The surface this nanobody covers on PilT, a twitching motility protein from Peptostreptococcaceae, consists of one face of a helix and the neighboring strands, including those at both ends of the chain. It mixes greasy side chains with charged ones. All structures and binding effects here come from computation, not from measurements at the bench.

The target: MVKLLIGEAGSGKTKAMIQMANESIELVKGELVYIESSSKHMHQLHRDIRFISTQDFNLDTFSSIYGFICGLVSENYDIEKIFIDGLDKIINPLSADLISFIDGIDKLSDKHEFEIIISASIYDQAVLEKVQKYSHNYEKVSL

The starting nanobody: EVQLVESGGGVVQPGGSLRLSCVASRIDVSKVPMAWYRQTPGNQRDWLATIYIKGLLLYADSVKGRFTVSRDNAKNTVYLQMNSLRPEDTALYYCRDDNRKYWGQGTLVTVSS

Computed backbone of the complex, before any changes:
Amino acid sequence: MVKLLIGEAGSGKTKAMIQMANESIELVKGELVYIESSSKHMHQLHRDIRFISTQDFNLDTFSSIYGFICGLVSENYDIEKIFIDGLDKIINPLSADLISFIDGIDKLSDKHEFEIIISASIYDQAVLEKVQKYSHNYEKVSL
Amino acid sequence: EVQLVESGGGVVQPGGSLRLSCVASRIDVSKVPMAWYRQTPGNQRDWLATIYIKGLLLYADSVKGRFTVSRDNAKNTVYLQMNSLRPEDTALYYCRDDNRKYWGQGTLVTVSS
């Protein structure tokens, strides 16, 4: 299952993602992976969460992120949840190809029995409208 | 095993309100994320809202501003307050422990003129 946290920069998406990851690590029996463009939030995550900086691997396209996730879940069957924080900072700019990426990830998550939560700021209005029509899990974060 | 019992469904007119309840047993609703889903015949279940342990609230865009999730830890109960109901809100409503595969039996909401 794929959940999308879409909102403006500064809307609290990263704080929500960190809180969700830290709550989930106490409850899962398997592994939890947190993916971000840099390592600036790593110290706020529980030590048992597997943190990955996309800059360390030059992961900056939809295909490279997809392939990386395939590698993760094919090597490690214990992954239960994956968090991708700030997809717009990893892949800039986000294009409408985001929708086919989400479709591919959703199929992958069903096949390999993991959940994935992706946060993004979408500034292109045409892309935002297409994503809003697609997503079942589009939401506004409130704290 | 974990049991989740939904109640509070019924028939309402468009623009009306309902409050759904989910009473949990063998799980502490204050220590797990709790979610609401709904399902129409022939379709997959749609996620509506989640309340997280420290009070973070997430809502699907289709219900944002009209639905409010809350919980009463003393009663081990989660609520869905549904306002400004529309005919397209007609569905079977489920609560769920989002970290596990447990579903309740569902409660039927019918919105008709």

Numbering runs sequentially along each chain, without an antibody scheme. At the start, the binder's CDR2 loop lies against the target helix from A16 to E23, CDR1 and CDR3 meet the target's L27, and framework residue W47 rests on the target's E139. Each design edits the binder and is compared with the parent, meaning the best design so far.

Good or bad for binding: L56F? Bad, the prediction says. The parent's L56, in CDR2, rests on the target's A16 and Q19, and with phenylalanine the binder has no reliable placement. Both side chains are greasy, so shape is the likely problem: a rigid ring may not fit where a branched leucine does.

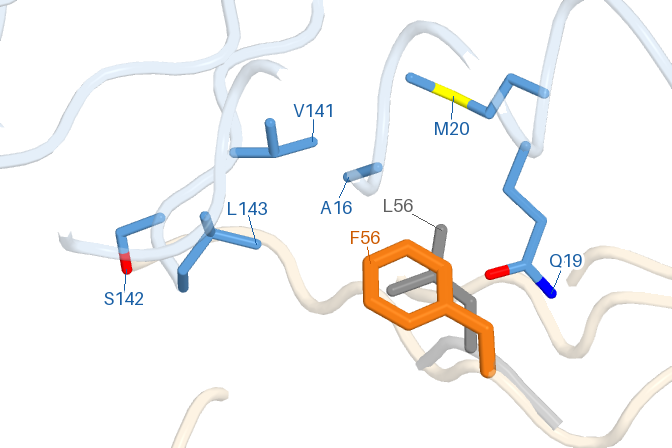
L56F near the target's A16, Q19 and M20, with the old side chain gray, the new one orange and target residues blue. Dashes in these pictures mark polar contacts in a single prediction; the discussion ignores those that don't recur across predictions.

True or false: with K31R/I53Y, the binder no longer binds as well as the parent. True, it is predicted to bind less well. K31 in CDR1 only grazes the target's L27, while I53 in CDR2 leans on the target's E23 and hydrogen-bonds to it through the backbone. The new complex is too uncertain to read. A bulky tyrosine could disturb that bond, but either edit might be responsible.

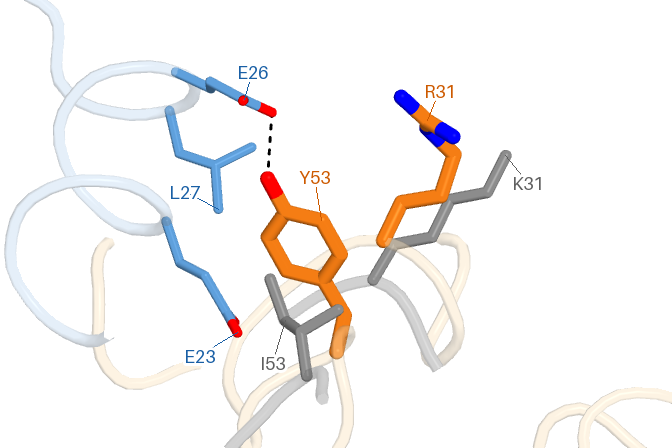
K31R/I53Y with the target's E23, E26 and L27.

So if I introduce Y52G/Y59G, does binding go down? Yes, computed binding drops. Of these CDR2 tyrosines, Y52 covers the target's M20 and E23, and Y59 just brushes its K140. Glycines remove both rings and loosen the backbone, and no clear binding position emerges. Y52 has more contact to lose, though the pair cannot be separated here.

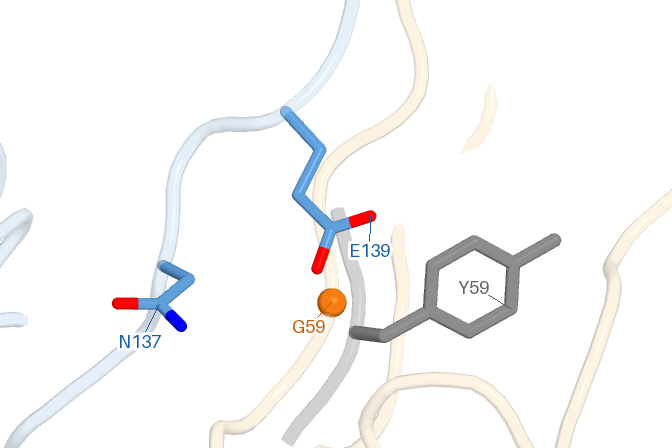
Y59G with the target's N137 and E139.

Is D98H good or bad for binding? Very bad, in the prediction. D98 in CDR3 forms a salt bridge with the target's K3, whereas the histidine version finds no convincing fit. Swapping a small acid for a mostly neutral ring beside a lysine plausibly costs both charge attraction and fit.

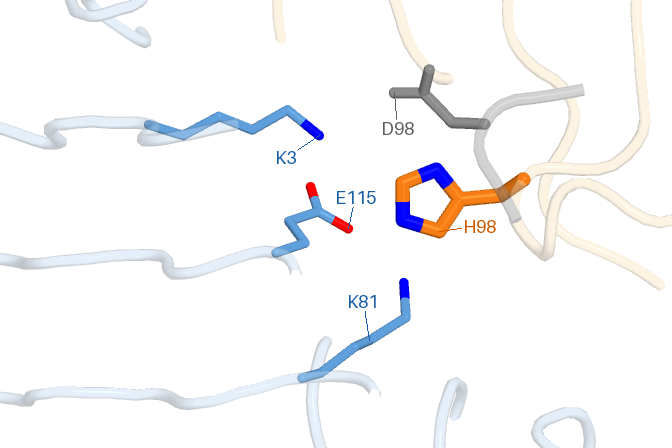
D98H with the target's K3, K81 and E115.

True or false: I53R leaves the binder weaker than the parent. True, expected binding falls. Arginine might seem a natural partner for the target's acidic E23, but the modelled complex becomes unreliable. Isoleucine offers E23 a backbone hydrogen bond and a compact nonpolar surface, an arrangement that a long, charged side chain may upset.

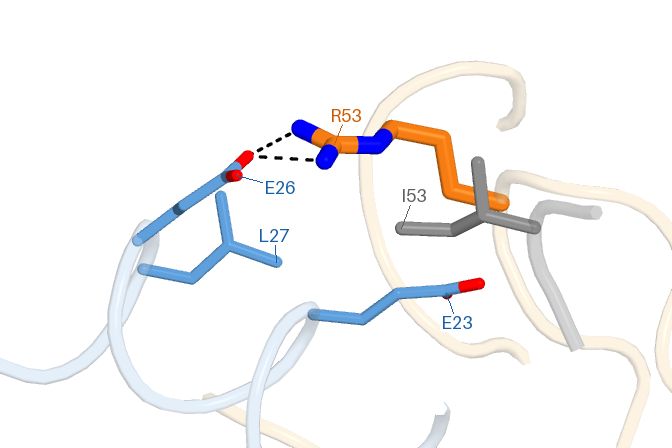
I53R with the target's E23, E26 and L27.

If I introduce Y59A, does binding go down? No, predicted binding holds steady. The tyrosine's faint contact with the target's K140 gives way to equally faint ones with V141 and S142. The ring seems dispensable, which casts more suspicion on Y52G in the earlier glycine pair. With no gain, the parent stays.

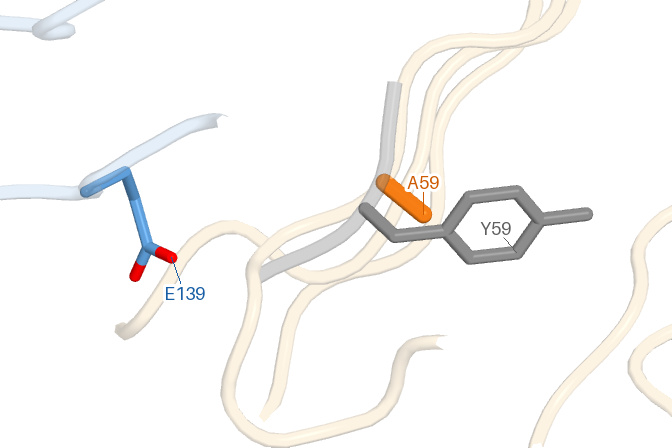
Y59A with the target's E139.

Good or bad for binding: Y59L? Good, by the computation. Where tyrosine only skims the target's K140, L59 makes a backbone-to-backbone hydrogen bond with its S142. Leucine's side chain cannot form that bond, so it presumably helps position the backbone in a way alanine does not. The salt bridge from the binder's D98 to the target's K3 disappears, so that pairing is evidently not essential. Y59L is carried forward in the new parent.

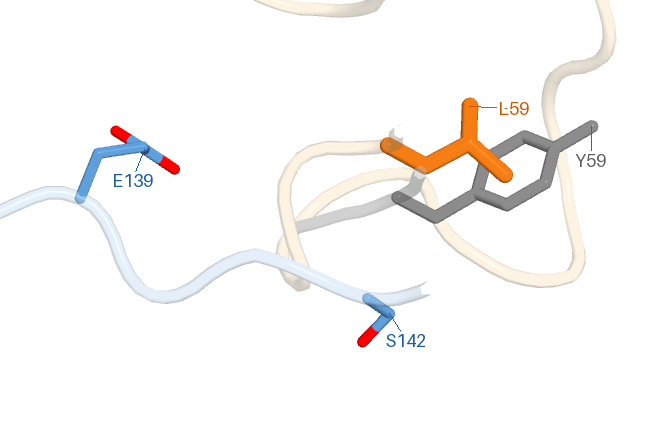
Y59L with the target's E139 and S142.

True or false: with Y52R/K54H, the binder falls short of the parent. True, and the predicted loss is large. In the parent, Y52 lies over the target's M20 and E23, and the backbone of K54 hydrogen-bonds to E23. With both replaced, the binder has no dependable position. The edits disturb two CDR2 contacts with the same glutamate, and their shares of the damage are unknown.

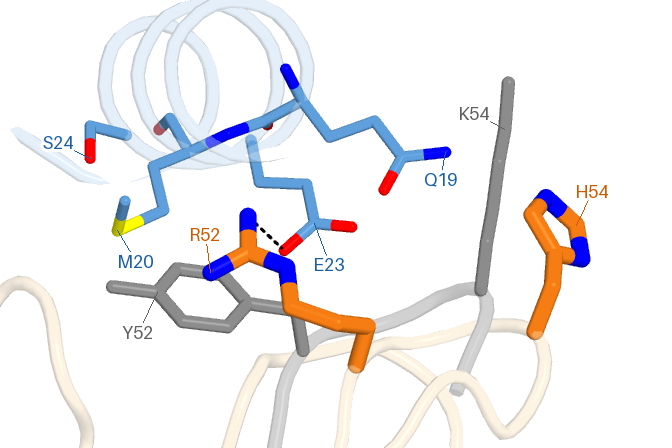
Y52R/K54H with the target's Q19, M20, E23 and S24.

So if I introduce Y52H/L59V, does binding drop? No, it is computed to stay about level. Histidine keeps a ring against the target's M20 and E23 and adds a hydrogen bond to E23. V59, however, loses the backbone bond to the target's S142 and only grazes K140. The binder also gives up V32's contact with L27, W47's with K3 and K54's backbone bond to E23. Gains and losses may cancel, and the parent is kept.

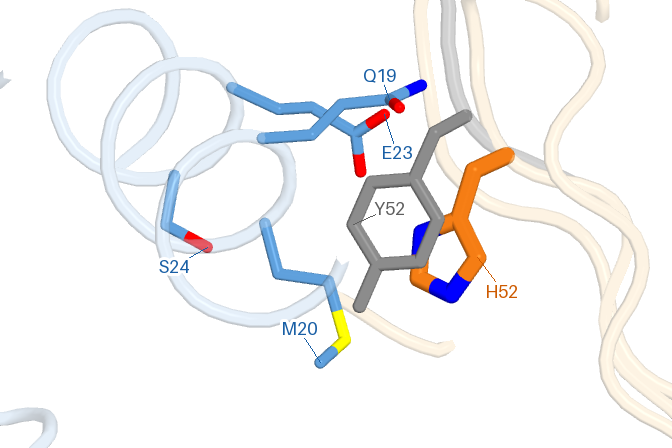
Y52H with the target's Q19, M20, E23 and S24.

Is K31R/Y52F good or bad for binding? Bad, by a wide predicted margin. Phenylalanine removes only the hydroxyl from the ring that covers the target's M20 and E23, and arginine keeps the charge of a residue that hardly reaches its L27. Still, no trustworthy complex results. The hydroxyl may matter, but K31R has now appeared in two weaker designs and could be at fault.

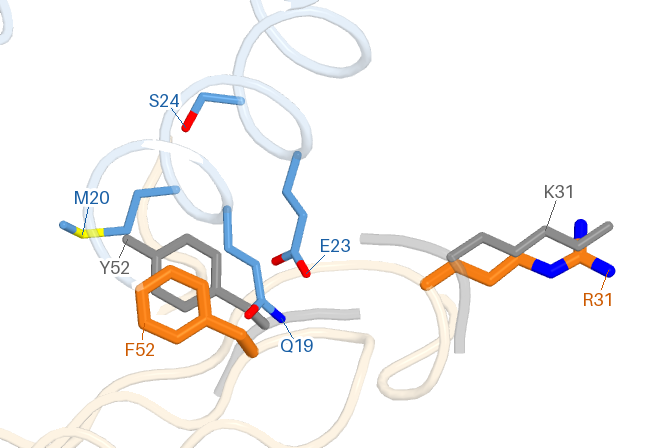
K31R/Y52F with the target's Q19, M20, E23 and S24.

True or false: with I53L, the binder no longer matches the parent. False; it is predicted to bind about as well. Leucine preserves both the backbone hydrogen bond and the close contact with the target's E23, suggesting that a medium aliphatic side chain suits this spot. Elsewhere, the binder's D98 comes near the target's E115, another negative charge. The edit is not kept.

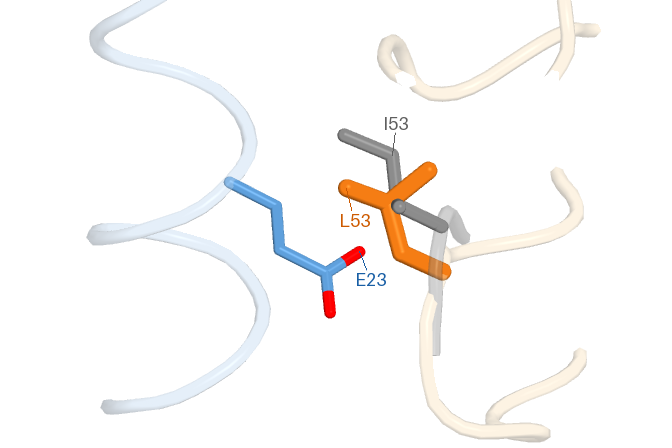
I53L with the target's E23.

If I introduce L58R, does binding go down? Yes, it falls steeply in the prediction. The parent's L58, in CDR2, nestles against the target's V141, and the arginine version cannot be placed with any certainty. A charge pressed onto a greasy patch has to shed water for little in return, which probably explains the loss.

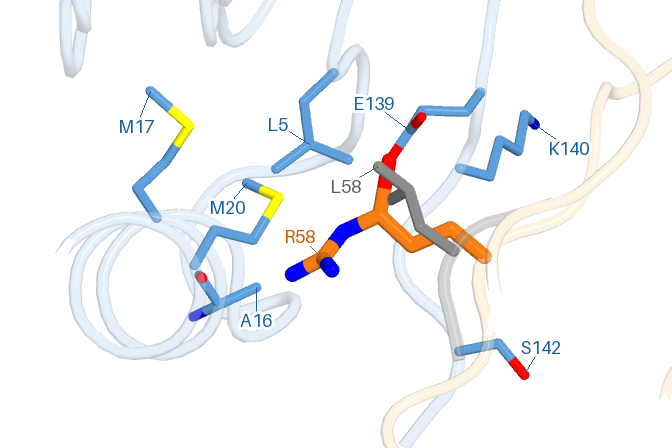
L58R with nearby target residues, including M17, M20, E139 and K140.

Good or bad for binding: N99P? Good, with a large computed gain. N99 in CDR3 touches the target's L27 and hydrogen-bonds to its K81. Proline keeps the L27 contact and gives up the bond. Meanwhile the binder's W47 reaches the target's M1, and D98 forms a salt bridge with K81, though it also sits near the like-charged E115. A nonpolar side chain probably suits L27 better, and proline may also steady the loop. N99P joins Y59L in the parent.

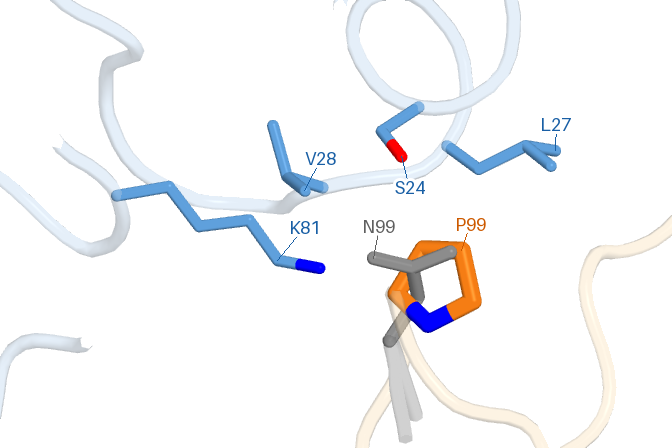
N99P with the target's S24, L27, V28 and K81.

True or false: Y52N/R100K makes the binder weaker than the parent. True, expected binding is much lower. Asparagine lacks the broad ring that Y52 lays over the target's M20 and E23, and lysine slims down a CDR3 arginine that rests on its L27. The resulting complex is too doubtful to interpret, and either edit could contribute.

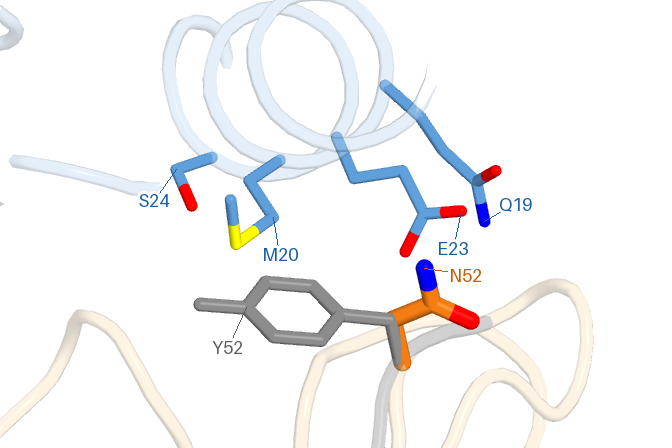
Y52N, with the variant laid onto the earlier design's pose, beside the target's Q19, M20, E23 and S24.

So if I introduce Y52A/Y102F, does binding go down? Yes, the predicted drop is large. Alanine removes most of the side chain covering the target's M20 and E23, while Y102 in CDR3, which scarcely meets the target's K29, loses only a hydroxyl. Again the binder has no clear position. Y52A is the likelier cause, though it is not tested alone.

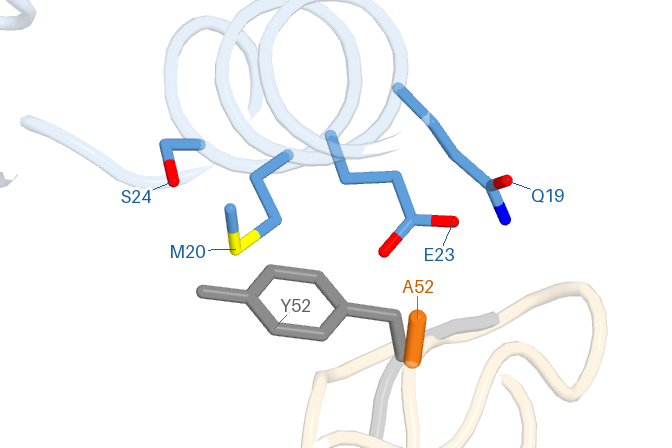
Y52A with the target's Q19, M20, E23 and S24.

Good or bad for binding: P33I/P99V? Good, according to the prediction. In CDR1, P33 touches only the target's E23, whereas isoleucine spans E23, S24 and L27. In CDR3, valine keeps the L27 contact and adds the target's V28. The binder's V32 and R100 leave L27, and D98 loses its salt bridge with K81. Broader nonpolar coverage seems to outweigh those losses, although neither edit can be credited alone. Both are kept.

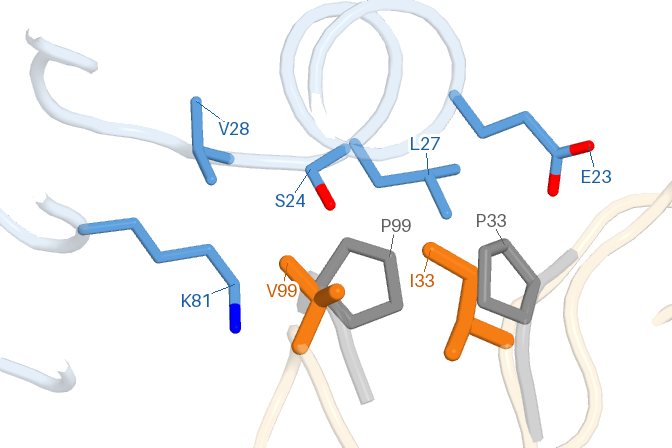
P33I/P99V with the target's E23, S24, L27, V28 and K81.

That last design is the best overall. It differs from the start by P33I/Y59L/N99V and is predicted to bind far better, with a confidently modelled interface.

The final nanobody: EVQLVESGGGVVQPGGSLRLSCVASRIDVSKVIMAWYRQTPGNQRDWLATIYIKGLLLLADSVKGRFTVSRDNAKNTVYLQMNSLRPEDTALYYCRDDVRKYWGQGTLVTVSS

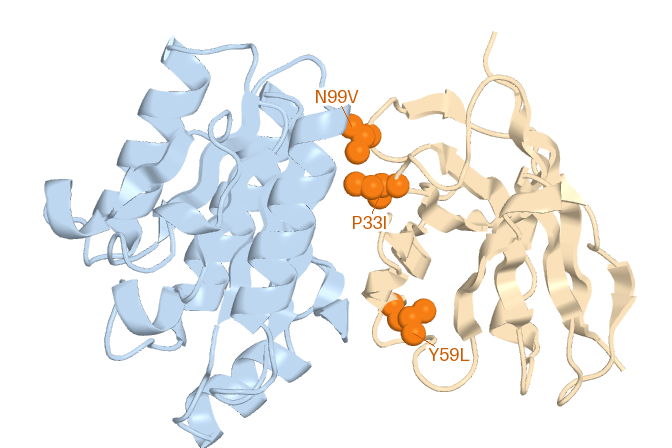
The whole final complex, with the target pale blue, the binder pale orange and side chains that differ from the start as orange spheres.

So what does this target want? The predictions favor nonpolar coverage of its helix and the residue just beyond. The binder's I33 and V99 share L27, with V99 reaching V28, while L56 covers A16, Q19 and M20, and L58 also meets M20. Around the target's E23, they favor backbone hydrogen bonds from binder positions 53 and 54, isoleucine or leucine at 53, and a ring with a polar group at 52. That last preference is tentative: tyrosine and histidine are the only residues that hold up there, but every replacement comes with a second edit.

Along the strands, the predictions favor leucine at binder position 59, whose backbone bonds to the target's S142. The framework helps too. W47 lies across the target's M1, K3, E139 and V141, D61 makes a backbone bond and a salt bridge with K140 plus a hydrogen bond to S142, and K64 rests on S142.

The predictions argue against phenylalanine at binder position 56, arginine at 53 or 58, and histidine at 98, even though D98 ends up without a salt bridge. K31R remains suspect. Overall, they favor well-fitting aliphatic side chains and backbone hydrogen bonds over added bulk or positive charge.